Designing a minibinder for a Rhizobium Rap1a/Tai family immunity protein

The target is a Rap1a/Tai family immunity protein from Rhizobium: MKWLGLLVLTSLFPATACAFTGAELIQADKSFATGYVFGVVEYQTGVLDNDDPDFMKVRNCVINARMTAGTFYDVSVQYFRTHPKALTEPAFGGIIKAMKDMCQ

The starting binder is: MKKFEKEVKGMSPEEIRKFFKENLDEILEEIKKELEKRLGKKKVSKLEVLEALVFILGYLLKGNKNIEEAIEEFLA

Backbone model:
Amino acid sequence: MKWLGLLVLTSLFPATACAFTGAELIQADKSFATGYVFGVVEYQTGVLDNDDPDFMKVRNCVINARMTAGTFYDVSVQYFRTHPKALTEPAFGGIIKAMKDMCQ
Amino acid sequence: MKKFEKEVKGMSPEEIRKFFKENLDEILEEIKKELEKRLGKKKVSKLEVLEALVFILGYLLKGNKNIEEAIEEFLA
Repeated sequence: MKWLGLLVLTSLFPATACAFTGAELIQADKSFATGYVFGVVEYQTGVLDNDDPDFMKVRNCVINARMTAGTFYDVSVQYFRTHPKALTEPAFGGIIKAMKDMCQ
Repeated sequence: MKKFEKEVKGMSPEEIRKFFKENLDEILEEIKKELEKRLGKKKVSKLEVLEALVFILGYLLKGNKNIEEAIEEFLA
């Protein structure tokens, strides 16, 4: 995609539609990225009501592991490094996939 | 945002999670307004608001109860 597509739209950028990507996460300042990862995990496991049996298993695994925010970050980065397709996708989803992968 | 910041100052992590769960729509709307204000009336997508929300949540749960600082760091 070229910047030509950015100029064609009459409602040009600010197209704030691009999600914060996995690539942007691993390139970001570590303190910022760690906070973001921790927030994603806490939102999904502690704030959202999600009765999906598969996700309840992940929630219990994450809670019982007693991981620090830093460890959530490390697990997420390792996932992105071993799954390059996730770099091009929203970081939010990639972080959740990382937790599912850790917890099976 | 000032009222949410006041509300969370005395909260434990469990209370913060419950507060976000019970007030999620209200918190999302307040974050949206704050982002629009700071970005000069730029339209703010629902995804940007959610990303700010999760960052703020993580900031608070790490013990940093300053929501204004969290928003400033998110936008930096």

All structures here are computed rather than measured, so every effect on binding is a prediction.

1. Q: Does the V54->L variant lose or gain affinity relative to the starting binder, our first working design?

A: It is predicted to lose affinity. On binder helix 3, V54 nestles among target Y36, G39, V40, Y43 and F92. Leucine loses target G39 and F92, suggesting that it is too long to sit well here. Valine stays.

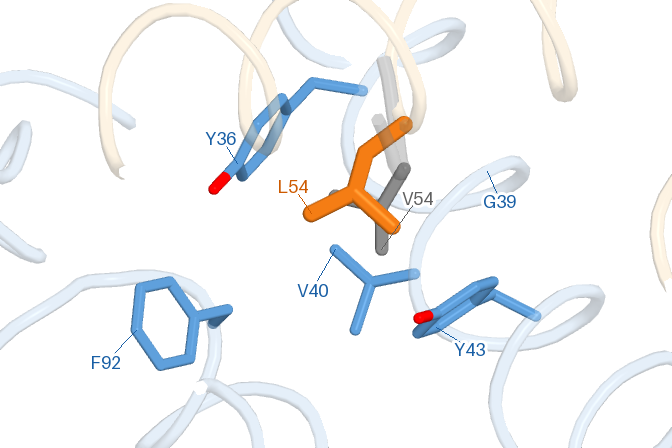
V54->L, with the old side chain gray, the new one orange, and target Y36, G39, V40, Y43 and F92 blue. In every panel, a dashed line is a polar contact in that particular model; the text goes by what most predictions agree on, which may be fewer bonds.

2. Q: Tighter or looser binding after L50->A/K62->T?

A: Far looser, by prediction. In the working design, these helix 3 residues meet target aromatics: L50 lies against Y43 and F92, and K62 against F38. The variant cannot be placed reliably, so lost nonpolar contact is only a plausible cause.

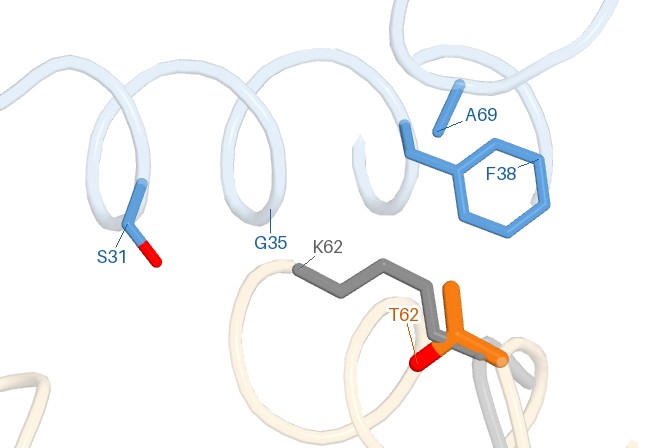
K62->T near target F38 and A69.

3. Q: Will the target be bound less tightly after L61->M/K62->L?

A: No, tighter binding is predicted, and both changes are kept. Methionine retains target F38 and E42, leucine retains target F38, and binder L24 gains target V47. An uncharged side chain at 62 may suit the aromatic ring better, though neither change is tested alone.

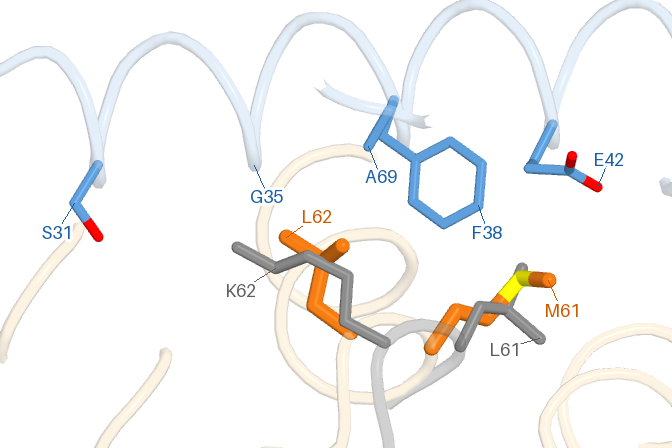
L61->M/K62->L beside target F38 and E42.

4. Q: Does E51->D give better affinity than the working design has?

A: Yes, better predicted affinity, so D51 carries forward. On helix 3, glutamate hydrogen-bonds to the backbone of target A19. Aspartate instead bonds to the target's F20 backbone and to its Y36. The shorter side chain seems to place the carboxylate within reach of both.

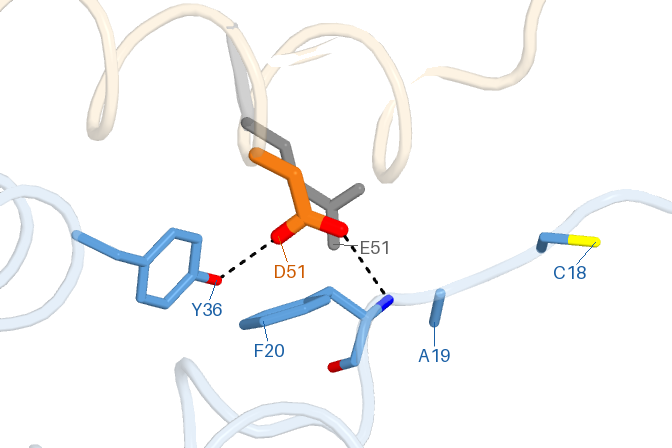
E51->D with target A19, F20 and Y36.

5. Q: Would the F20->S/E73->G variant bind more weakly than the working design, or more strongly?

A: Much more weakly, the prediction says. Binder position 20, on helix 2, still meets target V47, and 73, on helix 4, still grazes target F32, while binder R17 loses target G46. These contacts hardly explain the drop. Removing a large aromatic and putting glycine in a helix may destabilize the binder.

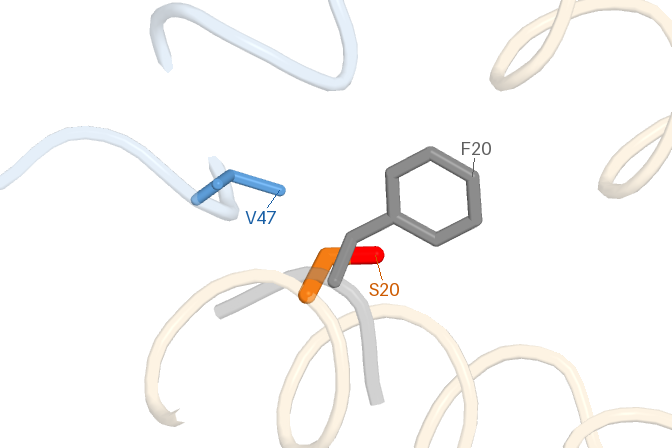
Binder F20->S beside target V47.

6. Q: Could you tell me whether L39->A/L53->D loses or gains affinity?

A: It loses predicted affinity. Binder position 39, on helix 2, has no lasting target contact either way. On helix 3, D53 keeps leucine's contact with target Y43 and adds a hydrogen bond, but binder L50 loses target Y43 and F92 as other contacts shift. A charge may unsettle this nonpolar patch.

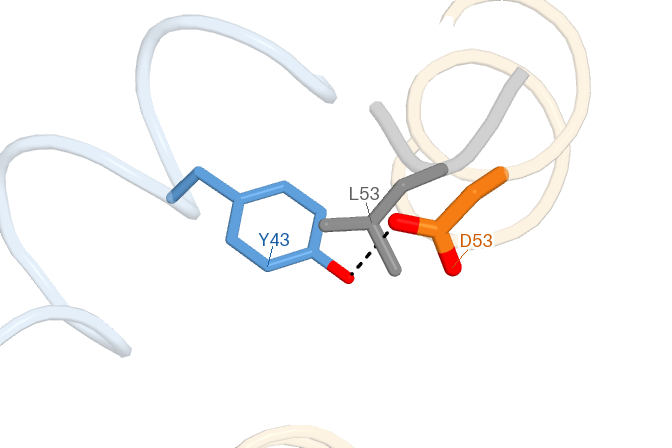
L53->D beside target Y43.

7. Q: Is binding tighter or looser after L28->K/E73->I?

A: Tighter, as modelled, and both changes join the working design. On helix 2, K28 brushes target Y43, where leucine has no consistent contact. I73 grazes target F32 as glutamate does, and binder F55 gains target G35. Such small differences leave the gain largely unexplained.

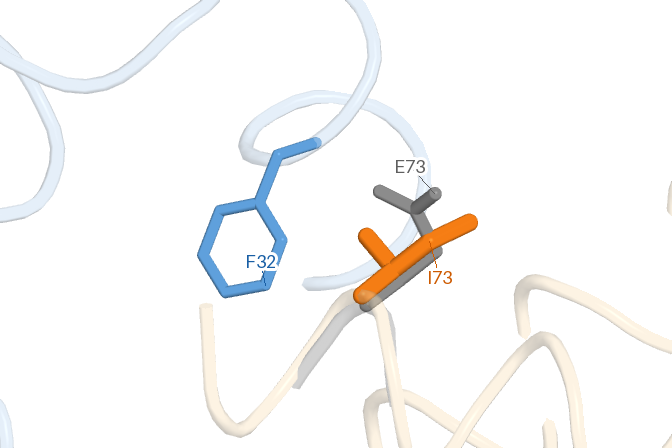
E73->I near target F32.

8. Q: Will V54->L/F55->L hold the target less tightly?

A: Yes, a looser hold is expected. On helix 3, L54 loses target G39, and L55 loses target G35 while keeping F32 and Y36. Glycines leave the target's backbone exposed, and valine and phenylalanine may fit it better. V54->L is already unfavorable alone, so the effect of F55->L is unclear.

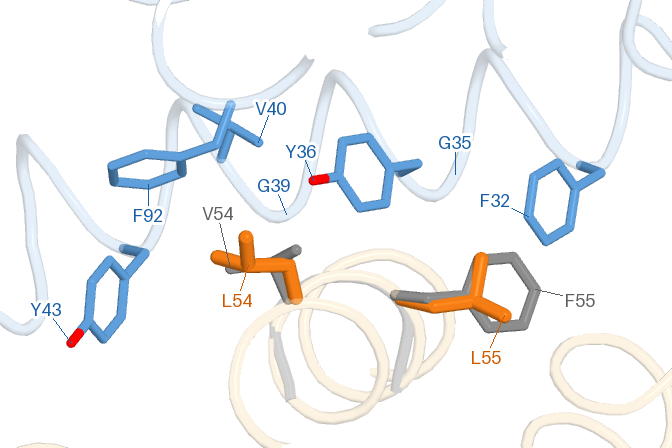
V54->L/F55->L with target F32, G35, Y36 and G39.

9. Q: Does D51->E/V54->A give this binder better affinity?

A: No, poorer predicted affinity. Glutamate keeps the bond to the target's F20 backbone but loses the one to its Y36. Alanine reaches only target G39 and V40, apparently too small to meet the surrounding rings. Either change could be responsible.

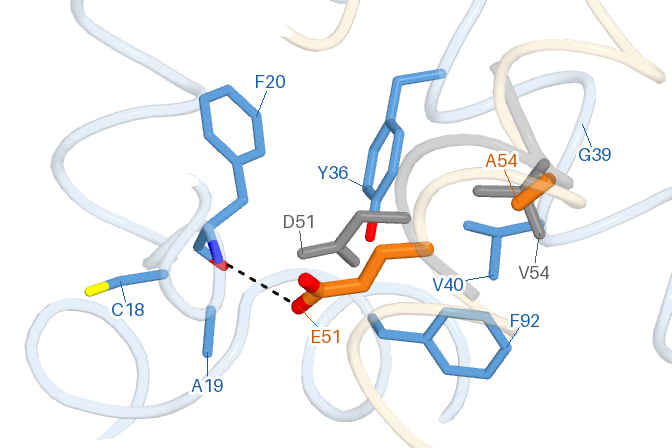
D51->E/V54->A with target F20, Y36, G39 and V40.

10. Q: Would D51->E alone bind more weakly than the working design, or more strongly?

A: More weakly, by prediction. Glutamate still bonds to the target's F20 backbone and now touches its A19, but gives up both packing and hydrogen bonding with target Y36. Since the charge is unchanged, length probably makes the difference.

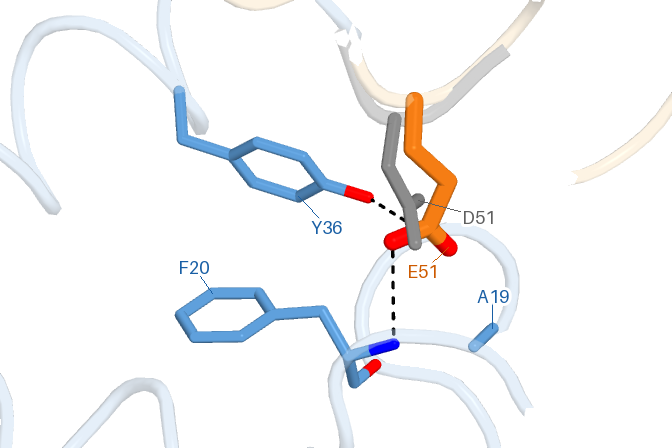
D51->E beside target A19, F20 and Y36.

11. Q: Does the D51->I variant lose or gain affinity?

A: It loses a great deal of computed affinity. Isoleucine rests against target F20 and Y36, but its side chain cannot hydrogen-bond to either. Binder L50 and V54 also lose target F92. Simply filling the space appears to be a poor substitute for aspartate's polar bonds.

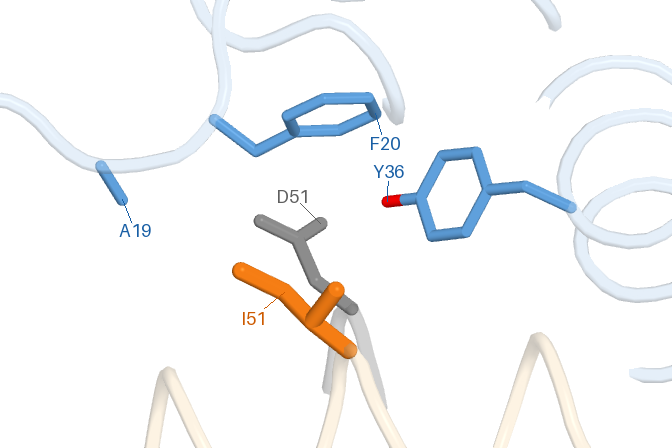
D51->I beside target A19, F20 and Y36.

12. Q: Tighter or looser binding after K21->R/L57->K?

A: Much looser, as modelled. On helix 2, R21 trades a salt bridge with target D49 for a hydrogen bond to the target's G46 backbone. On helix 3, K57 forms a salt bridge with target E42 and reaches V47, but leaves Y43. The new bonds apparently fail to repay what is lost.

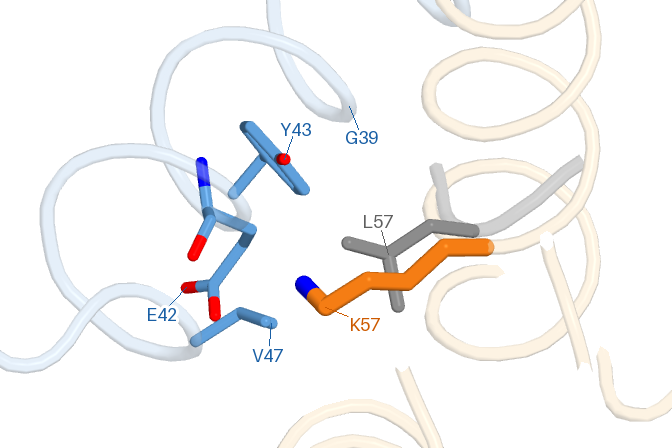
L57->K among target E42, Y43 and V47.

13. Q: Will the target be bound less tightly after V54->H/F55->M?

A: Yes, far less tightly, by prediction. Histidine keeps valine's partners and adds a hydrogen bond to target Y36, while methionine loses target G35. Burying a larger, polar ring may cost more than that bond returns, though the two changes cannot be separated.

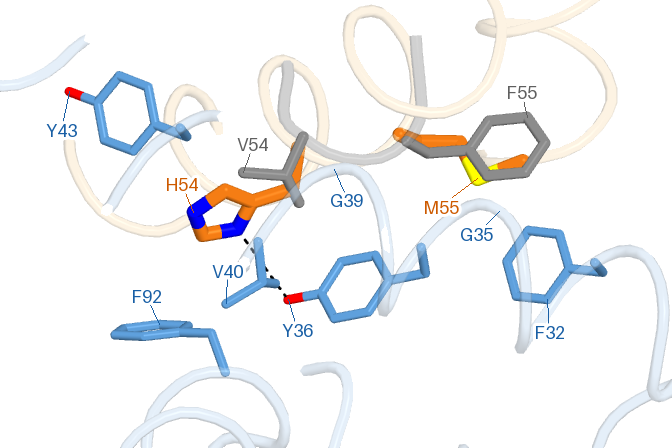
V54->H/F55->M with target F32, G35, Y36 and Y43.

14. Q: Does G58->S give better affinity than the working design has?

A: No, far poorer predicted affinity. G58, on helix 3, just skims target G35, F38 and G39. Serine hydrogen-bonds to the target's G35 backbone, but binder F55 loses target G35 and Y36. Even a small side chain may wedge the helices apart.

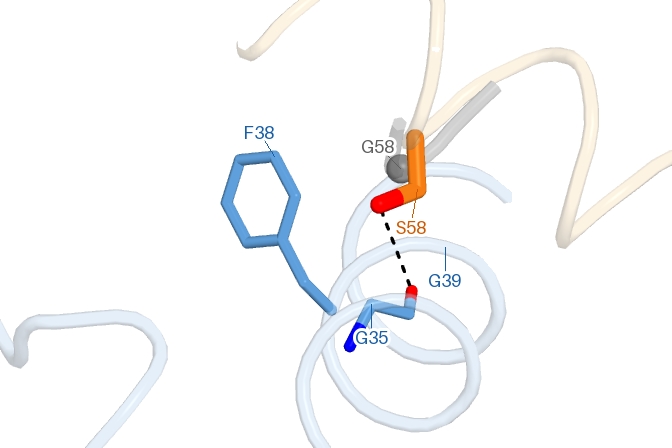
G58->S facing target G35, F38 and G39.

15. Q: Would the V54->W/G58->L variant bind more weakly or more strongly?

A: Far weaker binding is expected. No dependable bound arrangement emerges, so the new contacts are unknown. Both original residues lie close to target G39, where there is probably no room for such bulk.

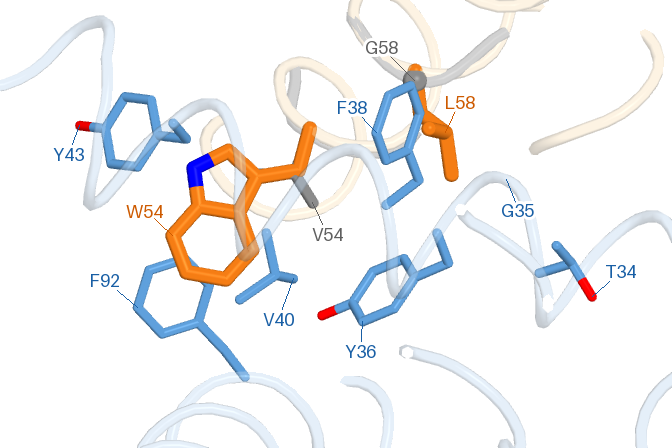
V54->W/G58->L laid onto the working design's pose, with target G35, Y36, F38 and Y43.

16. Q: Can you say whether L50->P/L62->S loses or gains affinity?

A: It is predicted to lose affinity. Proline gives up leucine's hold on target Y43 and F92, and serine only brushes target F38. Both reduce the covering of aromatic surface, and proline may also distort helix 3.

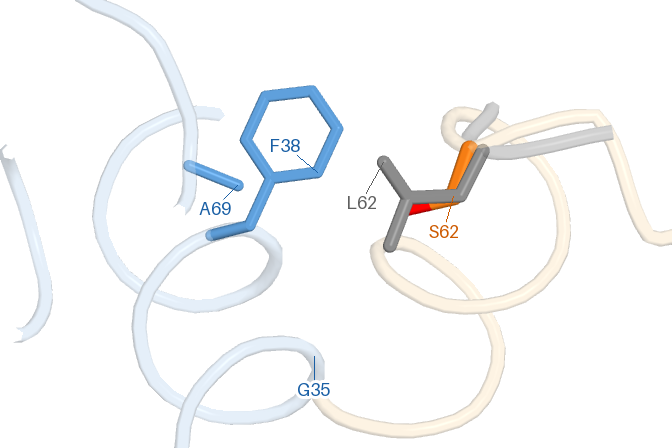
L62->S near target G35, F38 and A69.

17. Q: Is binding tighter or looser after K28->E/L57->D?

A: Far looser, as computed. Position 28 grazes target Y43 either way. D57 loses that tyrosine and puts a negative charge beside target E42, while binder K21 loses target V47. Repulsion may contribute, but the K57 variant also fares badly, which suggests that losing leucine's nonpolar contact matters.

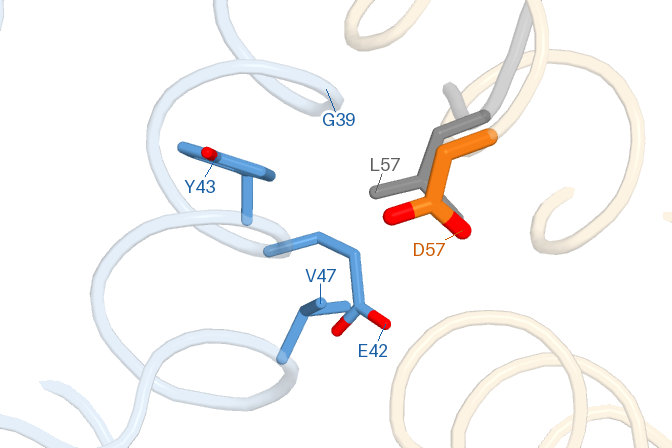
L57->D among target E42, Y43 and V47.

The best design overall carries L28->K/E51->D/L61->M/K62->L/E73->I and is predicted to bind far better than the start, with a confidently modelled interface: MKKFEKEVKGMSPEEIRKFFKENLDEIKEEIKKELEKRLGKKKVSKLEVLDALVFILGYLMLGNKNIEEAIEIFLA

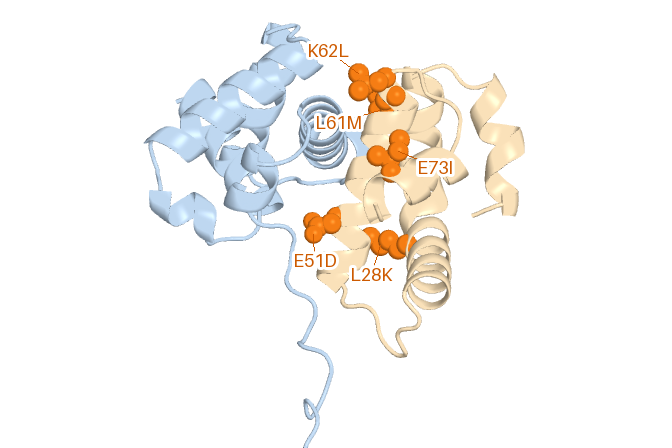
The final complex, with the target pale blue, the binder pale orange and side chains that differ from the start as orange spheres.

The predictions favor a largely nonpolar helix 3 fitted closely over target G35, G39 and the aromatics around them. The clearest preferences, each tested by a single change, are compact valine at 54, glycine at 58, and aspartate at 51, which bonds to the target's F20 backbone and Y36.

Paired changes support, less directly, leucines at 50, 53 and 57 against target Y43, phenylalanine at 55 against target F32 and Y36, and methionine and leucine at 61 and 62 against target F38. On helix 2, the favored design keeps F20 and L24 against target V47, while R17 and K21 form salt bridges with target E42 and D49.

The predictions discourage added bulk at 54 or 58, charges at 53 or 57, and trimming the large nonpolar residues. A new hydrogen bond or salt bridge is not expected to help if it disrupts the surrounding fit.